User: The target is a peroxiredoxin from Candidatus Poseidoniales, and the binder is a nanobody.
Target sequence: MANDRTIVRLSESIGNRVVLAFYPAAFTGVCTKEMCTFTDSMTRLEVAEAEIFGISVDSIFANAAFSDANELGFPLLSDTNREATEAYGIAIPFVMPGYIASQRAIFVIDPNGIIGYSWVADNPGQEPDYDAVIAYCES
Starting nanobody, numbered sequentially along the chain like the target: EVQLVESGGGLVQAGGSLRLSCAASGSISRRNYRGWYRQAPGKQRVVVASINSKGTAGYSNSVKGRFTISRDNAKNTVYLQMNSLKPEDTAVYYCWLRNRGYPKYWGQGTQVTVSS

The predicted pose of the binder on its target:
């Protein structure tokens, strides 16, 4: 269960940068590619001592299946009540009425609890600049 | 459950070399991460190096160019070749293994002491 207060406190507790990778829904093509691409970059994030979390409105069960099917290298957080999605201002209508999801977005929270990098997609099919995100964590 | 067995620590003079090994057994996923942290007396445990299943490695700035991490997937073993050792490299070195997004398993640690 993720929100920006929880994530800010976690970052402050461990003293590391925290990457929040929001996406609309598990098992969709762009979401799968994004999570696998970050997984492939985990050695760079590990030595930068940066933590990464994937966040969507999917249930804990959908997240477990998504992670297992793709052997993802980092945790997926369930924002089913949309607390984090709304706190970051990235709620979007998705695929059907009443289905509100997280727009694809990246936020990097520095150890002081301030967002030091942000990117929000114009549409759900747009991928983040993976190298830019990781390079920010390395700086 | 994963078990890690470290070896190769010891006393060495500055400028010398050591090679650490860490053999893993148990339930190890195909996508796993290996690495080393170290803890100097009175300090926090800090990253040294990490390596993914394909052999892609990363290093902290303090060891880059002097240390090399490698792995033998057939033996489930990760290695840390430490060259040009300095007294500030003195620490307990901990190997670790992470299965995908699950928490790390840690070894017991092996002492490395670098004298001048």
């Amino acid at each position: 269960m993720a929100n920006d207060r929880t994530i800010v406190r976690l970052s402050e507790s461990i003293g590391n940068r925290v990457v929040l990778a929001f996406y609309p829904a598990a098992f969709t093509g762009v979401c799968t590619k994004e999570m696998c691409t970050f997984t492939d970059s985990m050695t760079r994030l590990e030595v930068a001592e940066a933590e990464i979390f994937g966040i969507s409105v999917d249930s804990i069960f959908a997240n477990a299946a998504f992670s297992d099917a793709n052997e993802l290298g980092f945790p997926l957080l369930s924002d089913t009540n949309r607390e984090a999605t709304e706190a970051y201002g990235i709620a979007i209508p998705f695929v059907m009425p009443g289905y509100i999801a997280s727009q694809r977005a990246i936020f990097v929270i520095d150890p002081n609890g301030i967002i030091g990098y942000s990117w929000v997609a114009d549409n759900p099919g747009q991928e983040p600049d993976y190298d830019a995100v990781i390079a920010y964590c390395e700086s | 459950e994963v078990q890690l067995v470290e070896s190769g620590g010891g006393l060495v003079q500055a400028g010398g070399s050591l090679r650490l090994s860490c053999a893993a057994s148990g339930s190890i996923s195909r996508r796993n991460y290996r690495g080393w942290y170290r803890q100097a007396p009175g300090k926090q445990r800090v990253v040294v190096a990490s390596i993914n299943s394909k052999g892609t490695a990363g290093y902290s700035n303090s060891v880059k160019g002097r240390f090399t991490i490698s792995r033998d997937n057939a033996k489930n073993t990760v290695y840390l070749q430490m060259n040009s050792l300095k007294p500030e490299d003195t620490a307990v070195y901990y190997c670790w293994l992470r299965n995908r997004g699950y928490p790390k398993y840690w070894g017991q640690g092996t002492q490395v002491t670098v004298s001048s």
Structures and outcomes alike are computed, resting on how a model scores the interface; nothing here has been measured. The first trial is W96K/R98M, two mutations in CDR3 of the starting design. What happens?

Reply: Computed binding goes down, so the starting design remains the baseline. There, Trp96 packs against the target's Glu46 and Arg98 forms a salt bridge with the same residue. The model finds no reliable placement for Lys96 or Met98, so the new contacts are unknown. One likely factor is that Met98 has no charge to offer Glu46, but the two mutations came together and neither can be blamed alone.

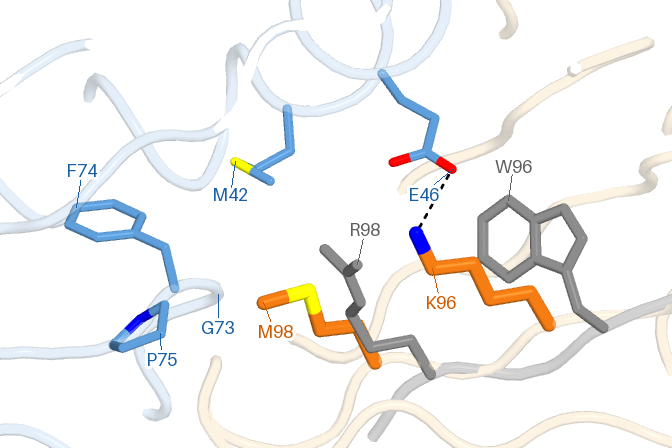
W96K/R98M in CDR3, with the target's Met42, Glu46, Gly73, Phe74 and Pro75; old side chains are gray, new ones orange and target residues blue. Here and below, any dashes link polar atoms that lie close in one sampled model; the text follows the consensus of the predictions, so the two can differ.

User: Next is R100L, also in CDR3. It trades a long, charged side chain for a greasy one. How does it compare with the baseline?

Reply: It lowers computed binding, and the baseline stays put. Arg100 packs on the target's Asp68 and Glu71 and makes a salt bridge with Asp68. Leu100 has no dependable modelled position. The probable reason is charge: leucine cannot pair with an acid.

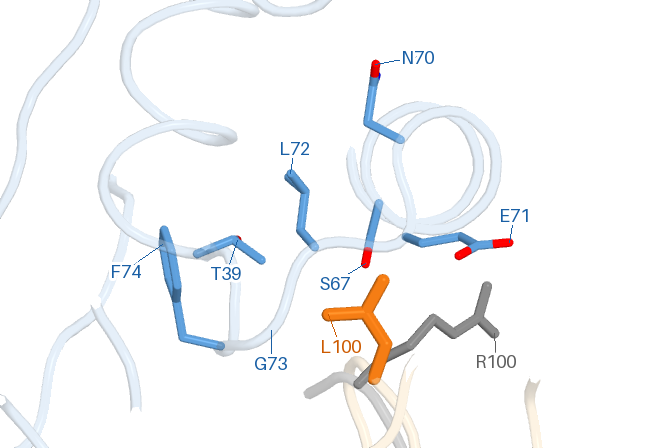
R100L laid onto the earlier design's pose, with the target's Thr39, Ser67, Asn70, Glu71, Leu72, Gly73 and Phe74.

User: Now CDR1: R30N, again on the starting design. Arg30 sits near the target's Glu71. Does removing its charge matter?

Reply: Computed binding goes up, and Asn30 joins the baseline. The contacts don't explain why. Residue 30 only grazes Glu71, both as arginine and as asparagine. Elsewhere, Arg98 gains a hydrogen bond to the backbone of the target's Gly73, while Ser50 loses one to the backbone of Thr43.

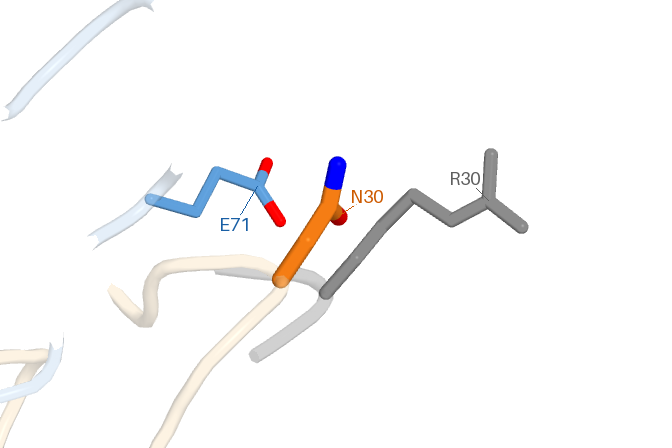
R30N in CDR1, beside the target's Glu71.

User: With Asn30 in place, the next mutation is Y59V, at the end of CDR2. What does the smaller side chain do?

Reply: Computed binding goes down, and Tyr59 is kept. Both tyrosine and valine touch the target's Val47 only lightly. The binder's own Val47 gains a backbone hydrogen bond to the target's Glu49, but Arg100 stops packing on Asp68. That lost contact may contribute, though the picture is mixed.

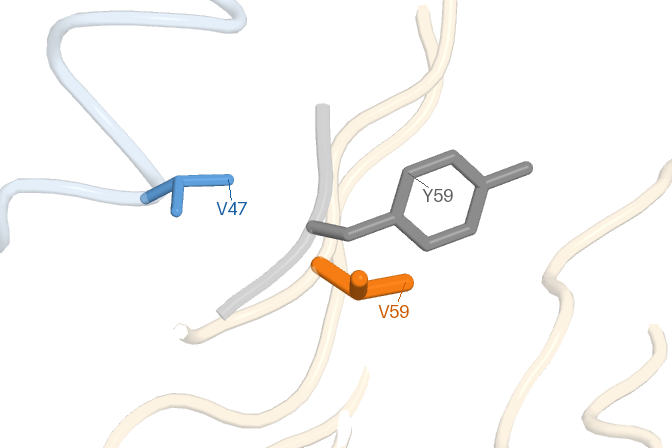
Y59V in CDR2, beside the target's Val47.

User: Then a CDR2 pair, S50N/N52D. Both positions lie near the target's Thr43. What is the result?

Reply: The pair brings computed binding down, so neither mutation is carried forward. Ser50 lightly touches Thr43, Glu46 and Val47 of the target; Asn50 packs more firmly on Thr43 and Glu46. Residue 52 packs on Thr43 before and after. Arg98 gains a salt bridge with Glu51 but gives up its hydrogen bond to Gly73's backbone. More contact at position 50 evidently doesn't guarantee a better prediction, and this trial can't say which mutation is responsible.

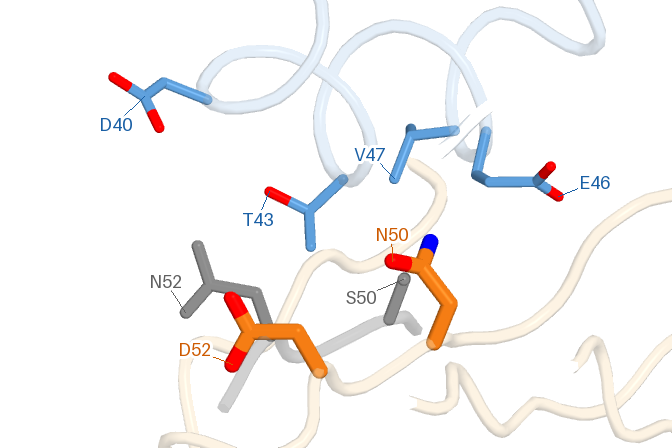
S50N/N52D in CDR2, with the target's Asp40, Thr43, Glu46 and Val47.

User: What about N52D by itself, with Ser50 left alone?

Reply: Computed binding goes up by a large margin, and Asp52 enters the baseline. Curiously, it touches the target less than Asn52 did, merely brushing Asp40 and Thr43. The notable gain is next door, where the binder's Lys54 now forms a salt bridge with the target's Asp40. Perhaps the negative charge of Asp52 helps hold the positive Lys54 in a useful place.

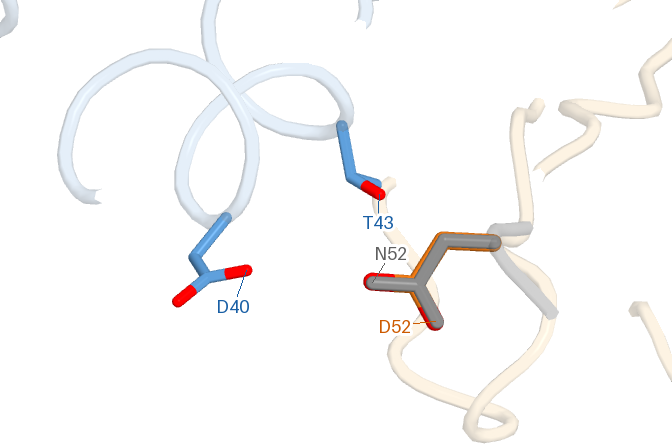
N52D in CDR2, with the target's Asp40 and Thr43.

User: Y33F comes next, in CDR1. It removes only a hydroxyl group. Is that noticeable?

Reply: Hardly: computed binding stays about level, and the baseline keeps Tyr33. Tyr33 hydrogen-bonds to the backbone of the target's Thr39 and packs on Met42 and Gly73. Phe33 loses the hydrogen bond and keeps the packing, which suggests that the aromatic ring matters more here than the hydroxyl.

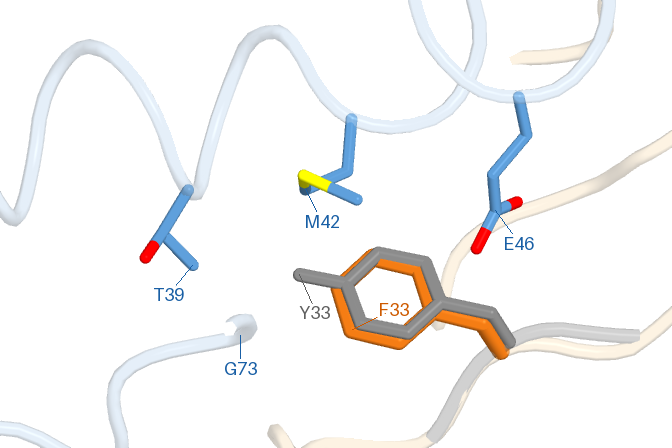
Y33F in CDR1, with the target's Thr39, Met42, Glu46 and Gly73.

User: Back to position 52, with D52L. Can a greasy side chain stand in for the acid?

Reply: Computed binding goes down sharply, and Asp52 stays. The model gives no trustworthy position for Leu52, so its contacts can't be compared with the light touches Asp52 makes on Asp40 and Thr43. The loss fits the idea that a negative charge is useful beside Lys54, since leucine has none.

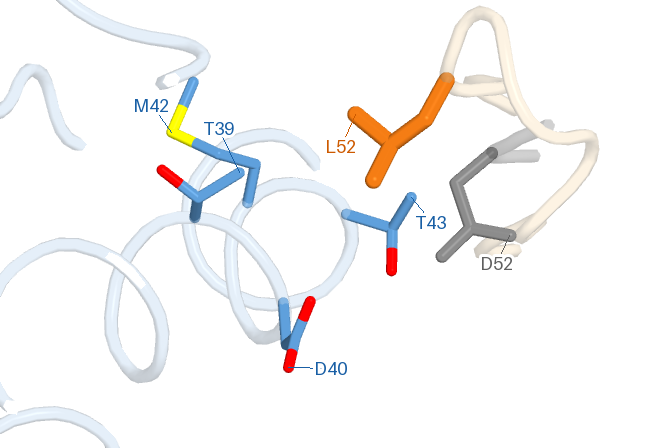
D52L in CDR2, with the target's Thr39, Asp40, Met42 and Thr43.

User: The next trial is a pair, N30R/Y59V. It restores the original arginine at position 30 and brings back the valine at 59, now alongside Asp52. Where does that land?

Reply: Computed binding goes up, and both mutations are carried forward. Asn30 barely reached Glu71, whereas Arg30 forms a salt bridge with it, a natural match of opposite charges. Val59 touches the target's Val47 as lightly as Tyr59 did. The salt bridge may be part of the gain, but the pair isn't separated. Y59V alone lowered the prediction on an earlier baseline, one with Asn52, so its effect may depend on its surroundings.

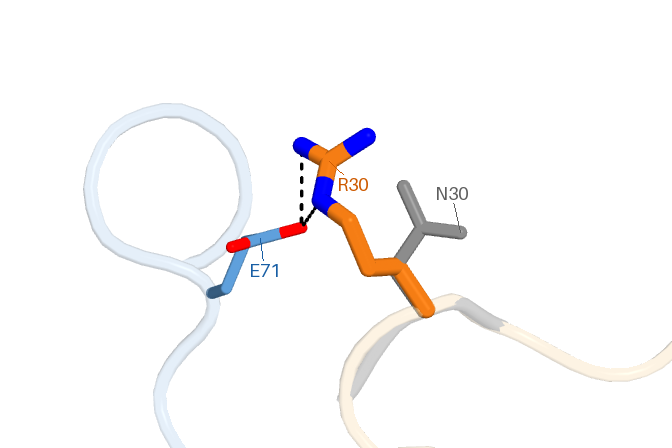
N30R from the N30R/Y59V pair, beside the target's Glu71.

User: On this new baseline, consider S50N/P103R, one mutation in CDR2 and one in CDR3. What do they do together?

Reply: Computed binding goes down a long way, and the baseline is unchanged. Ser50 makes light contact with Thr43, Glu46 and Val47, while Pro103 has no steady contact with the target. Neither Asn50 nor Arg103 can be placed with confidence, so the contacts offer no explanation, and the blame can't yet be divided.

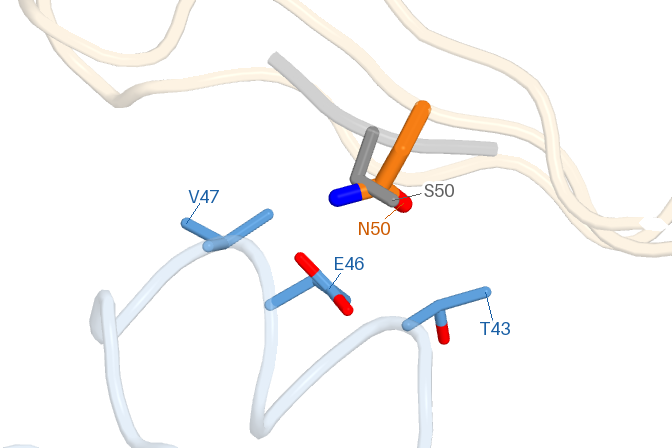
S50N from the S50N/P103R pair, with the target's Thr43, Glu46 and Val47.

User: And S50N alone, with Pro103 kept?

Reply: Again computed binding goes down heavily, so S50N is enough to do the damage, and the effect of P103R remains unknown. Asn50 actually gains contacts: a hydrogen bond to Thr43's backbone and packing on Thr43 and Glu46. Meanwhile the binder's Thr56 loses its backbone hydrogen bond to Thr43, and Arg98 loses its bond to Gly73's backbone. A plausible reading is that the larger side chain disturbs its neighbours.

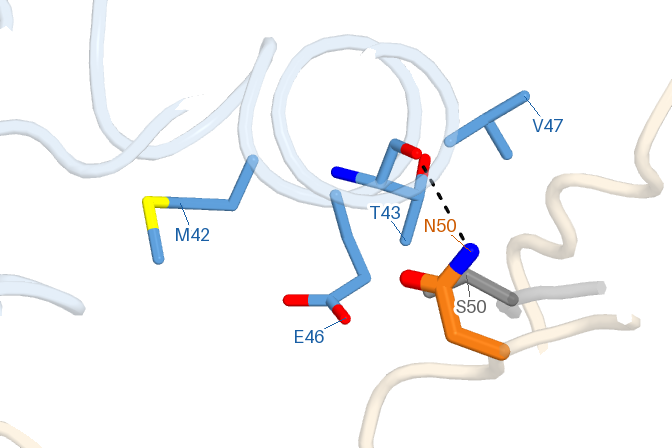
S50N in CDR2, with the target's Met42, Thr43, Glu46 and Val47.

User: W96Y returns to CDR3, swapping one aromatic residue for a smaller one. Does tyrosine serve as well as tryptophan?

Reply: Not by this prediction: computed binding goes down, and Trp96 stays. Trp96 packs on Glu46, and Tyr96 hydrogen-bonds to it instead. Arg98 picks up a salt bridge with Glu51, and Arg100 packs on Leu72 and Gly73. Against that, Arg31 loses its salt bridge with Asp40, Tyr33 its hydrogen bond to Thr39's backbone, and Arg98 its bond to Gly73's backbone. Tyrosine's smaller size may be behind the shift.

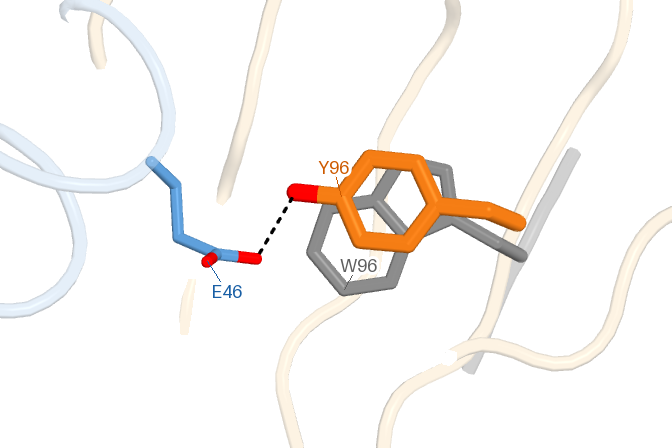
W96Y in CDR3, beside the target's Glu46.

User: Y33F can be tried again, now that the baseline carries Arg30, Asp52 and Val59. Is the answer any different?

Reply: Computed binding is again roughly unchanged, and Tyr33 is retained. Phe33 still packs on Met42 and Gly73 without the hydrogen bond to Thr39. In CDR3, Arg100 loses a hydrogen bond to Ser67's backbone, while Gly101 gains a backbone-to-backbone one with Leu72. The hydroxyl again looks dispensable.

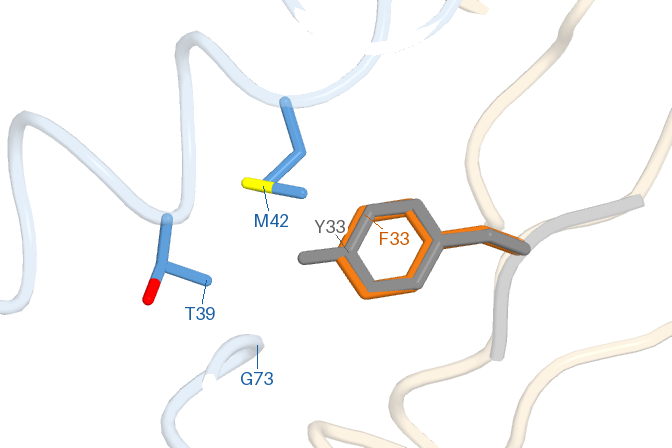
Y33F in CDR1 on the later baseline, with the target's Thr39, Met42 and Gly73.

User: S50K puts a long, positive side chain near Glu46. Does the charge help?

Reply: No, computed binding goes down steeply, and Ser50 remains. Lys50 has no well-defined modelled position, so whether it ever meets Glu46 is unknown. Like asparagine, lysine is bigger than serine, which makes crowding a reasonable suspicion.

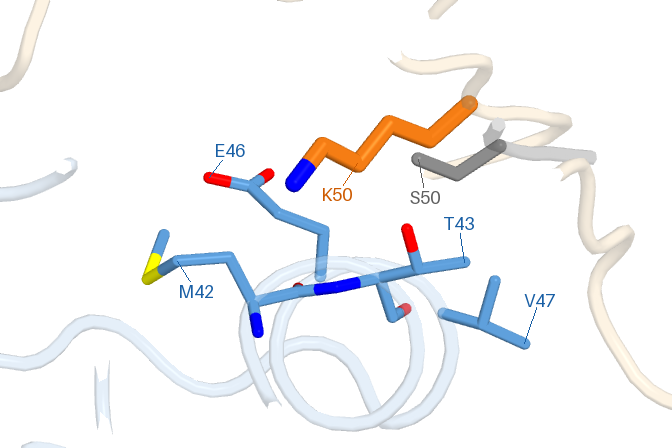
S50K in CDR2, with the target's Met42, Thr43, Glu46 and Val47.

User: Finally D52Y, which replaces the acid with a large aromatic residue that can still hydrogen-bond. How does it fare?

Reply: Computed binding goes down, and by a lot; Asp52 holds its place. Tyr52 does hydrogen-bond to Asp40, and Thr56 now packs on Thr43. But Arg98 loses its bond to Gly73's backbone, and Arg100 loses one to Ser67. As with leucine, the negative charge is gone, which may be what costs most.

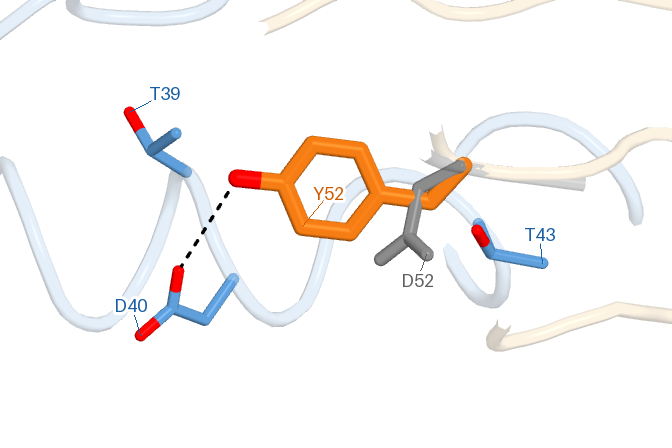
D52Y in CDR2, with the target's Thr39, Asp40 and Thr43.

User: Which design is best overall, then?

Reply: The baseline that came out of N30R/Y59V. It differs from the start by N52D and Y59V, since position 30 is back to arginine, and its computed binding is far above the starting design's.
Final design: EVQLVESGGGLVQAGGSLRLSCAASGSISRRNYRGWYRQAPGKQRVVVASIDSKGTAGVSNSVKGRFTISRDNAKNTVYLQMNSLKPEDTAVYYCWLRNRGYPKYWGQGTQVTVSS

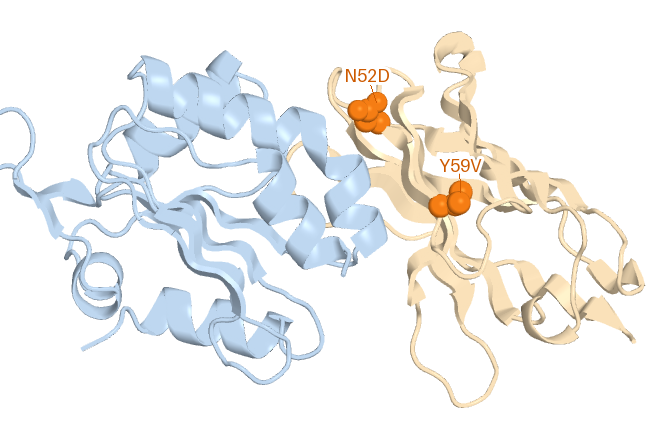
The whole final complex, with the target in pale blue, the nanobody in pale orange and the side chains changed from the start, N52D and Y59V, as orange spheres.

User: So what does this target want from a binder?

Reply: The predictions favor positive side chains facing an acidic surface. In the final model, Arg30 and Arg31 pair with Glu71 and Asp40, Lys54 with Asp40, Arg98 and Lys104 with Glu46, and Arg100 with Asp68. Only Arg100 is tested alone, and leucine there lowers the prediction. Arg98 changes only together with Trp96, and Arg31, Lys54 and Lys104 are never varied.

Position 52 favors aspartate: asparagine, leucine and tyrosine all do worse, probably because they lack its charge. Position 50 favors small serine, and the larger asparagine and lysine are best avoided, even when they seem to add contacts. Position 96 favors tryptophan over tyrosine. Position 33 needs an aromatic ring against Met42 and Gly73, with or without the hydroxyl.

Positions 30 and 59 stay uncertain, because their mutations fare differently as the baseline changes. The broader lesson is to judge a mutation by the whole interface, since a new contact can come at the expense of its neighbours.